# Side-chain swaps in a nanobody against a HicB family antitoxin

The target is a type II toxin-antitoxin system HicB family antitoxin from a Poribacteria bacterium, possibly a single domain of it.

Target sequence: MVAMGYKDYIAHIFYSEEDGCFVGDLVGIRDIVCFHADSLEEIRTVFEETVNDYVLMCEELGRPAQKPVLENQAVAAG

Starting nanobody, numbered sequentially like the target: DVQLQASGGGSVQAGGSLRLSCVASQNVSIFSSVGWYRQVPGSQRERVALILLITPRYAGSVEGRFTISRDNAKNSIYLQMNNLKPEDSAVYYCRALRRDFYWGQGTQVTVSS

Predicted complex (target, then binder):
């Protein structure tokens, strides 16, 4: 499991043996925002695009993008 | 649970076009990736196209010919397939990610020479 940060968002990345790919979830928010990639090389790019798209989609829907709880985001990489 | 219903497959001559549709039940997050995969008997499923949230990505073999799109109001995912080739013949599956991956049943695409 790997943690990554971008624009105040944190993602937890796991490898799914069942699906043969890496899966990521944004943490610390109530919206369920998930992404995936076939390699660790790709996952950083996919993560950053996902964050940018999440914020844009919230603006287009006329609702604020949820912000993660910052105190809970200070988690060491497991 | 997410349930996916794929449709739009059929037979077409090389150079032709098809549009696949995939309708999701409730509870598909608009903030999760969705995609199309295909499988030829005896081979592993391969990724054809996906949308992260807005940004599409494609397998190299279909770049420029296929277009994935999404209509969140209809809980639907589409794959527009243009300039089809015999090697595109496969069973096509839609997939959605909401914590876990959920798969639709396949729809057959057959491209004749």
């Amino acid at each position: 499991m790997v943690a990554m940060g971008y624009k105040d968002y944190i993602a937890h990345i796991f490898y799914s043996e069942e699906d043969g790919c890496f899966v990521g979830d944004l943490v610390g928010i109530r919206d369920i925002v998930c992404f995936h990639a076939d390699s660790l090389e790709e996952i950083r790019t996919v993560f950053e695009e996902t964050v940018n798209d999440y914020v844009l989609m919230c603006e287009e829907l006329g609702r604020p993008a949820q912000k993660p709880v910052l105190e809970n985001q200070a988690v060491a990489a497991g | 649970d997410v349930q996916l219903q794929a449709s739009g497959g059929g037979s077409v001559q090389a150079g032709g076009s098809l549009r696949l549709s995939c309708v999701a039940s409730q509870n598909v997050s608009i903030f999760s990736s969705v995609g199309w995969y295909r499988q030829v008997p005896g081979s592993q499923r391969e990724r054809v196209a996906l949308i992260l949230l807005i940004t599409p990505r494609y397998a190299g073999s279909v770049e420029g010919r296929f277009t994935i799109s999404r209509d969140n109001a209809k809980n639907s995912i589409y794959l527009q397939m243009n300039n089809l080739k015999p090697e595109d013949s496969a069973v096509y599956y839609c997939r959605a990610l909401r914590r876990d991956f959920y798969w639709g049943q396949g729809t057959q695409v057959t491209v004749s020479s």

All structures and effects described here come from calculation, and none has been measured.

## Round 1: I30S

Binder Ile30, in CDR1, rests against target Met57. With serine there, predicted affinity is essentially unchanged, and the starting design remains the incumbent. Ser30 finds no lasting partner, and binder Phe31 loses some contacts, but binder Ser32 gains hydrogen bonds to the target backbone, which may compensate.

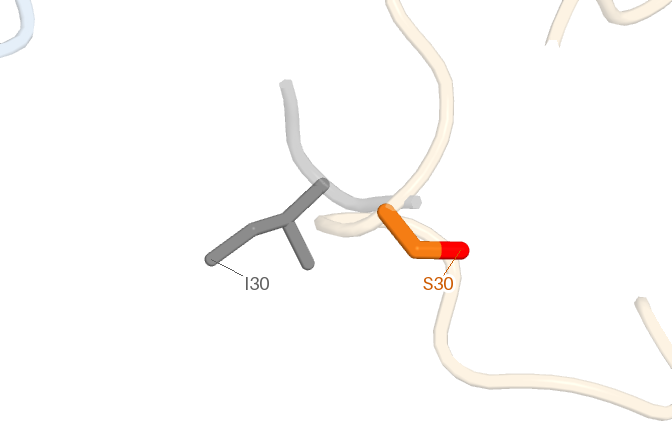
I30S, with the old binder overlaid on the new pose, shows the old side chain in gray and the new in orange, while target residues, blue in the close-ups, are too distant to appear. In every panel, a dashed line is a polar contact in that particular model; the text goes by what most predictions agree on, which may be fewer bonds.

## Round 2: S33E and L52E

Binder Ser33 hydrogen-bonds to target His36, and Leu52, in CDR2, touches target Val46. Predicted affinity increases with the two glutamates, and this design becomes the incumbent.

Glu33 lies against His36 and hydrogen-bonds to both its side chain and its backbone, plausibly a firmer hold than a short serine allows. Glu52 sits near the like charges of target Glu49 and Asp53. The first swap looks more helpful, but neither is tested alone.

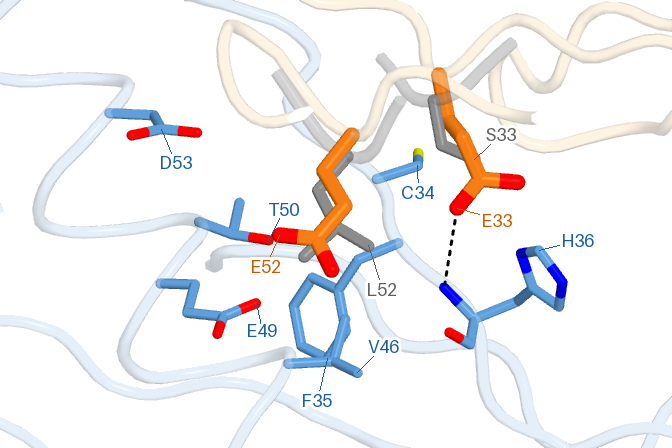
L52E and S33E are shown with target Cys34, Phe35, His36, Val46, Glu49, Thr50 and Asp53.

## Round 3: R57I

Binder Arg57, in CDR2, forms a salt bridge with target Glu49. Isoleucine is disfavored by the calculation and is not kept. It makes no stable target contact, and binder Arg47 also loses its bridge to target Asp38. Weaker charge pairing with this acidic surface is the likely cost.

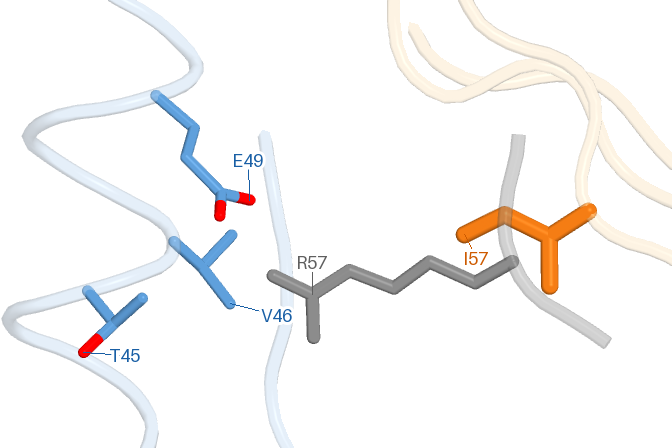
R57I appears beside target Thr45, Val46 and Glu49.

## Round 4: E52G

Binder Glu52 lies close to target Glu49 and Asp53. Replacing it with glycine is expected to reduce affinity, so the glutamate stays. The apparent repulsion disappears, but so does the backbone hydrogen bond from binder Ile54 to target Asp53. Glycine may leave CDR2 too flexible to hold that bond.

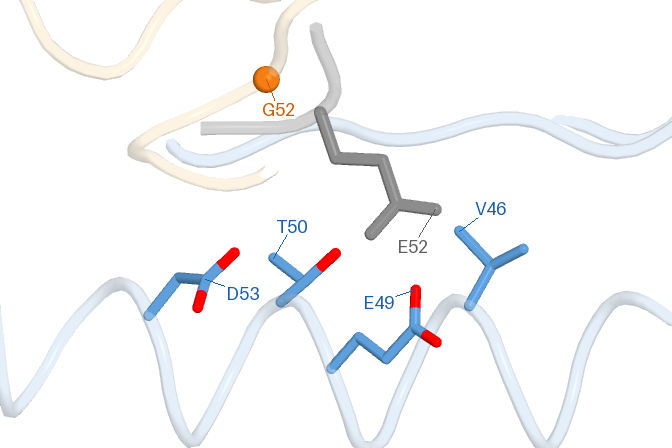
E52G is shown with target Val46, Glu49, Thr50 and Asp53.

## Round 5: E33I and F101T

Binder Glu33 holds target His36, while Phe101, in CDR3, touches target Asp19, Cys21, Val23 and His36. The pair is predicted to be strongly deleterious and is dropped. No reliable binding arrangement emerges. Isoleucine has no hydrogen-bonding side chain and threonine covers less surface than phenylalanine, so either could be responsible.

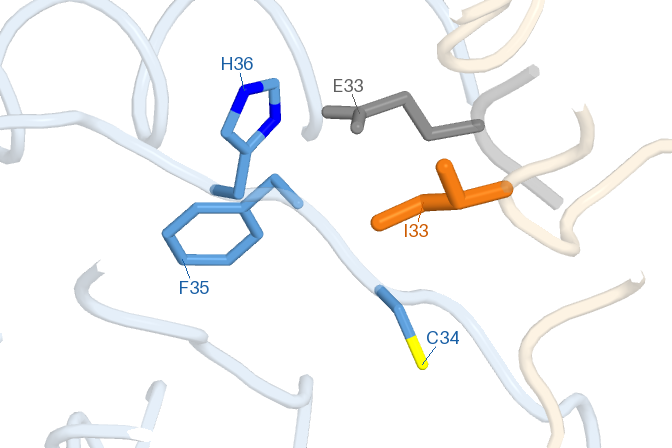
E33I is drawn near target Cys34, Phe35 and His36.

## Round 6: F31R and R57Q

Binder Phe31 nestles among target Asp31, Val33, Tyr54, Met57 and Cys58, and binder Arg57 pairs with target Glu49. Predicted affinity decreases sharply, leaving the incumbent in place. The variant cannot be positioned with confidence. It plausibly suffers both from bringing a charge to a mostly nonpolar patch and from giving up a salt bridge.

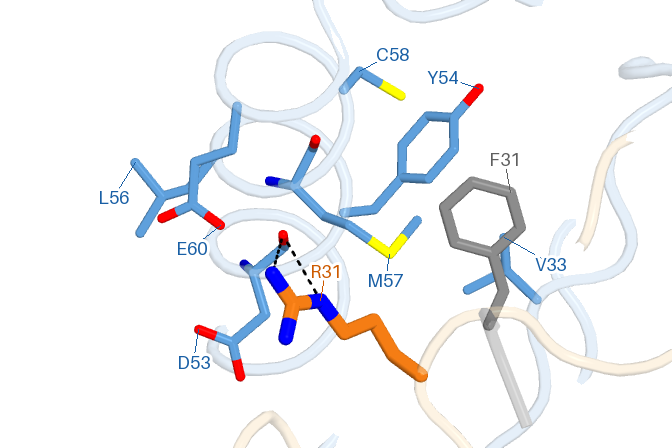
F31R is shown with target Val33, Asp53, Tyr54, Leu56, Met57, Cys58 and Glu60.

## Round 7: I54H

Binder Ile54 lies along a target helix at Asp53, Leu56 and Met57, with a backbone hydrogen bond to Asp53. The calculation strongly disfavors histidine, which is discarded. His54 keeps only the Met57 contact, suggesting that a flat, polar ring fits this surface poorly.

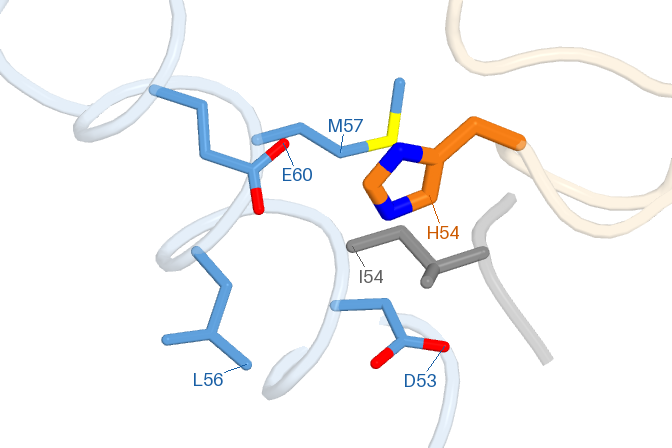
I54H is shown against target Asp53, Leu56, Met57 and Glu60.

## Round 8: L53H

Binder Leu53, in CDR2, contacts target Asp53, Tyr54 and Met57. Histidine here is expected to reduce affinity greatly, and the incumbent stands. The modelled complex is too uncertain to assign contacts, though burying polar ring nitrogens against tyrosine and methionine could be costly.

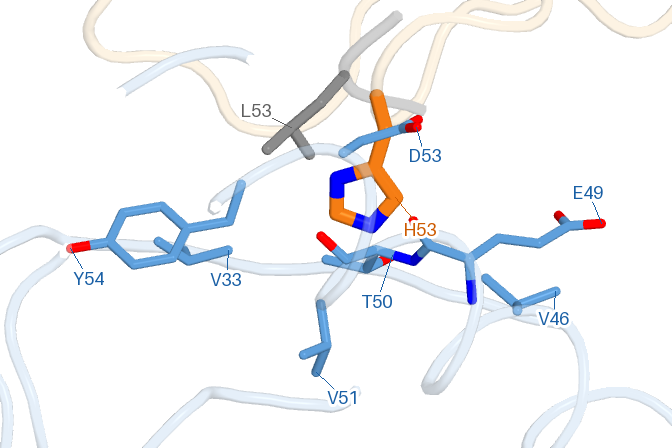
L53H, overlaid on the earlier design's pose, appears with target Val33, Val46, Glu49, Thr50, Val51, Asp53 and Tyr54.

## Round 9: S29N and I54V

Binder Ser29 only grazes target Ile32, while binder Ile54 meets target Asp53, Leu56 and Met57. Together the swaps are predicted to be deleterious, and neither is retained. Asn29 hydrogen-bonds to the Ile32 backbone, but the shorter Val54 loses Leu56 and the backbone bond to Asp53. Those losses may outweigh the gain.

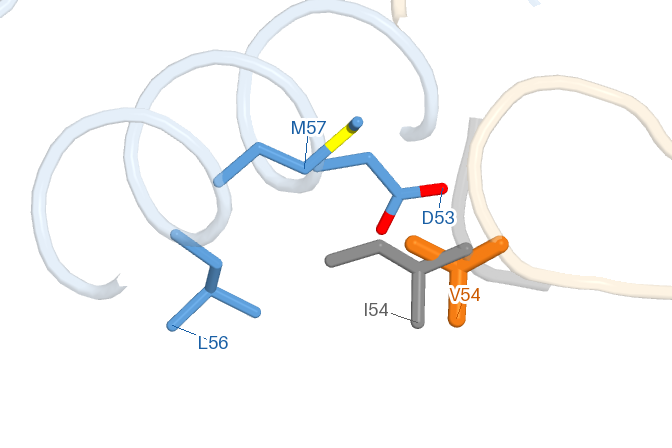
I54V is drawn with target Asp53, Leu56 and Met57.

## Round 10: L53I

Binder Leu53, against target Asp53, Tyr54 and Met57, becomes its isomer isoleucine. This swap is favored by the calculation and joins the incumbent.

Ile53 keeps those contacts and adds a backbone hydrogen bond to target Asp53, while binder Glu52 gains a hydrogen bond to target Thr50. Isoleucine branches closer to the backbone than leucine does, which may seat the loop better without sacrificing nonpolar surface.

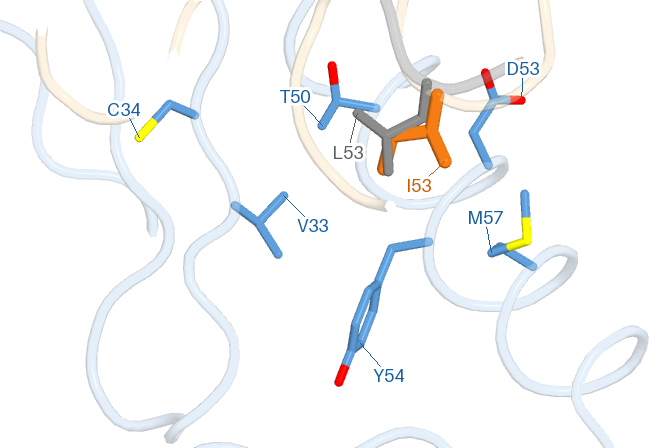
L53I is shown among target Val33, Cys34, Thr50, Asp53, Tyr54 and Met57.

## Round 11: S29F, P56K and R98Y

Binder Ser29 brushes target Ile32, Pro56 has no regular partner, and Arg98, in CDR3, leans on the same Ile32. The combination is expected to enhance affinity, and all three swaps are carried forward.

Tyr98 keeps the Ile32 contact, while Phe29 and Lys56 make no persistent ones. Binder Phe31 now reaches target Leu61, but binder Ile30 loses that contact, and the hydrogen bonds gained in round 10 disappear. The contacts do not clearly explain the gain, and no single swap can be credited.

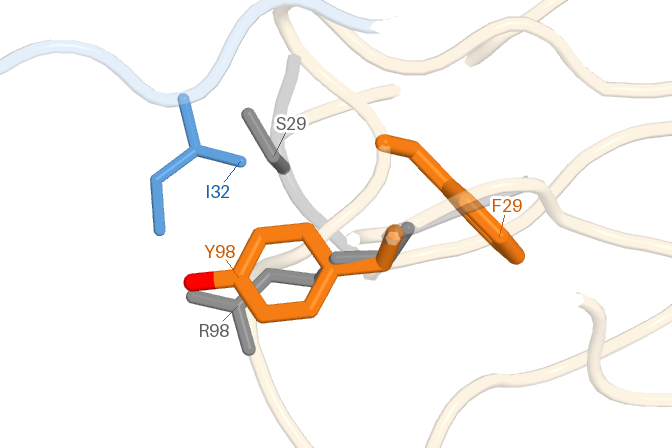
R98Y and S29F are shown with target Ile32.

## Round 12: I54F, L97M and R99Y

Binder Ile54 contacts target Asp53, Leu56 and Met57. In CDR3, Leu97 covers target Val23, Cys34 and Phe35, and Arg99 touches target Ile32. A large decrease in predicted affinity follows, so the incumbent is unchanged. All these contacts survive, and Phe54 even extends to target Glu60, leaving the decline unexplained. Touching more residues need not mean fitting better.

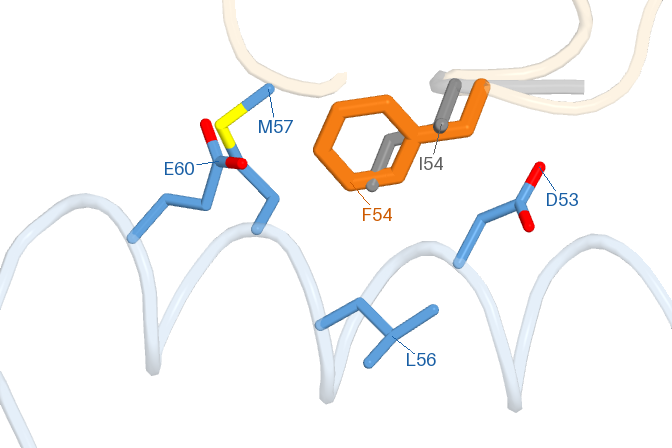
I54F appears with target Asp53, Leu56, Met57 and Glu60.

## Round 13: F31Y, R57F and F101G

Binder Phe31 occupies the patch around target Tyr54 and Met57, Arg57 bridges to target Glu49, and Phe101 covers target Cys21 and Val23. The set is heavily disfavored by the calculation and is left behind. No dependable complex is found. Losing both a charge pair and an aromatic side chain could suffice, so this says little about tyrosine at position 31.

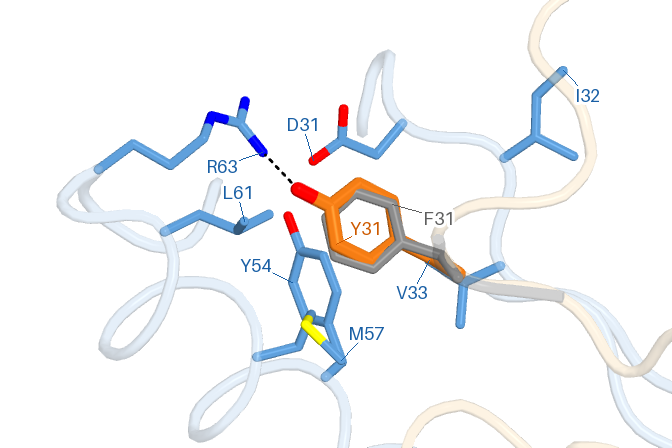
F31Y is shown with target Asp31, Ile32, Val33, Tyr54, Met57, Leu61 and Arg63.

## Round 14: I53L

Binder Ile53, touching target Asp53, Tyr54 and Met57, reverts to leucine. Predicted affinity decreases substantially, and isoleucine stays. Leu53 picks up target Thr50 but loses Met57. Together with round 10, this suggests that shape matters here even between side chains of equal size.

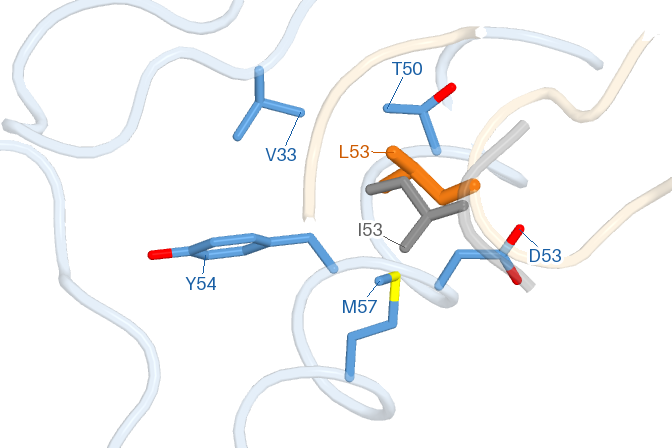
I53L is drawn with target Val33, Thr50, Asp53, Tyr54 and Met57.

## Round 15: F31L, L50H and I53L

Binder Phe31 spans a broad patch around target Tyr54, Leu50 skims target His36, and Ile53 meets target Asp53, Tyr54 and Met57. These swaps are predicted to be highly deleterious and are not adopted.

Leu31 loses target Val33, Cys58, Leu61 and Arg63, and binder Glu33 loses its bond to the His36 backbone. His50 and Leu53 retain their predecessors' contacts. Because I53L is costly alone, the effect of the other swaps is uncertain.

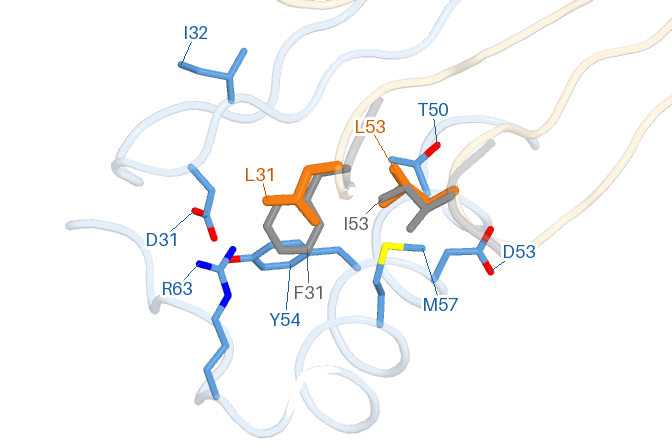
F31L and I53L are shown with target Asp31, Ile32, Thr50, Asp53, Tyr54, Met57 and Arg63.

## Round 16: I53N

Binder Ile53 again starts against target Asp53, Tyr54 and Met57. Asparagine is expected to reduce affinity markedly, so the incumbent holds. Asn53 touches only Asp53, and binder Glu33 loosens its hold on target His36. As with histidine, a polar side chain seems ill suited to the Tyr54 and Met57 surface.

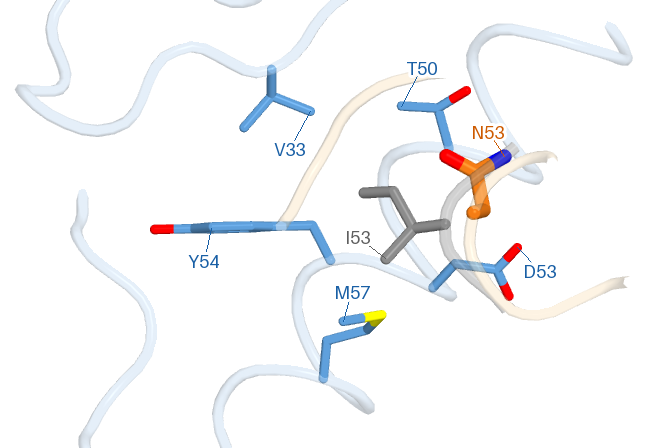
I53N appears among target Val33, Thr50, Asp53, Tyr54 and Met57.

## Round 17: E33S and I53L

Binder Glu33, bonded to target His36, and Ile53, beside target Tyr54 and Met57, return to their starting identities. The calculation strongly disfavors the double reversion, which is set aside. Ser33 keeps a hydrogen bond to His36 but misses its backbone, while Leu53 keeps the helix contacts and adds target Thr50. I53L could account for the decline by itself, so the value of Glu33 is not isolated.

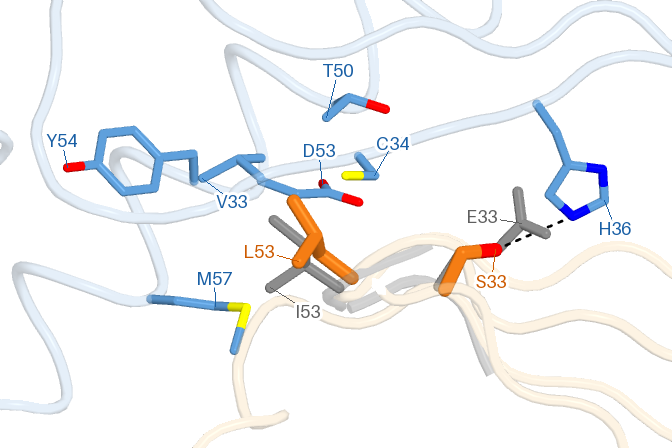
I53L and E33S are shown with target Val33, Cys34, His36, Thr50, Asp53, Tyr54 and Met57.

## Round 18: E33R, E52W and F101L

Binder Glu33 holds target His36, Glu52 lies against target Glu49, and Phe101 contacts target Asp19, Cys21, Val23 and His36. Predicted affinity decreases steeply, and the incumbent is kept.

Arg33 still bonds to His36 and Trp52 finds target Val46 and Thr50, but Leu101 retains only Asp19. Lost coverage at position 101 is a plausible cause, although the bulky newcomers may contribute.

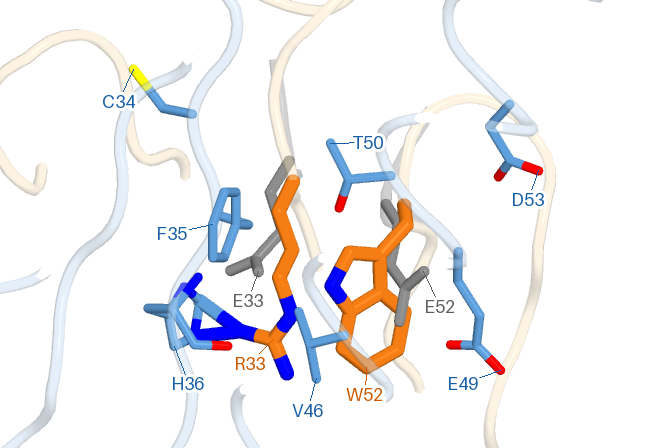
E33R and E52W are drawn with target Cys34, Phe35, His36, Val46, Glu49, Thr50 and Asp53.

## The resulting design

The best design comes from round 11 and carries S29F, S33E, L52E, L53I, P56K and R98Y. Its predicted affinity is far higher than the starting nanobody's, and its interface is modelled with confidence.

Final sequence: DVQLQASGGGSVQAGGSLRLSCVASQNVFIFSEVGWYRQVPGSQRERVALIEIITKRYAGSVEGRFTISRDNAKNSIYLQMNNLKPEDSAVYYCRALYRDFYWGQGTQVTVSS

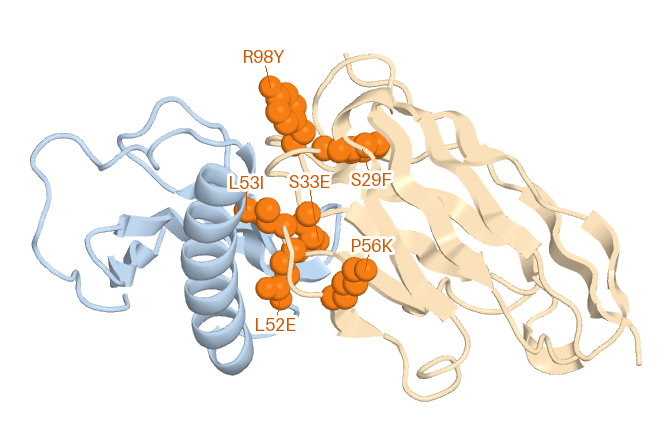
The whole final complex shows the target in pale blue, the binder in pale orange and side chains that differ from the start as orange spheres.

## What this target wants from a binder

Along the target helix bearing Asp53, Tyr54, Leu56 and Met57, the predictions favor isoleucine at binder positions 53 and 54, with Ile54 and Thr55 hydrogen-bonding to Asp53. They also favor binder Arg57 opposite target Glu49. These preferences have support from single swaps at positions 53, 54 and 57.

The best-ranked design also places Phe31 on the patch around target Tyr54 and Met57, Glu33 at target His36, and Leu97 and Phe101 over the strands around target Val23. Broad nonpolar side chains and a hydrogen-bonding partner for His36 appear suitable, though these positions change only alongside others.

The calculations argue against leucine or polar residues at binder position 53, histidine at 54, glycine at 52 and loss of the salt bridge at 57. Binder position 30, by contrast, accepts serine with little predicted effect.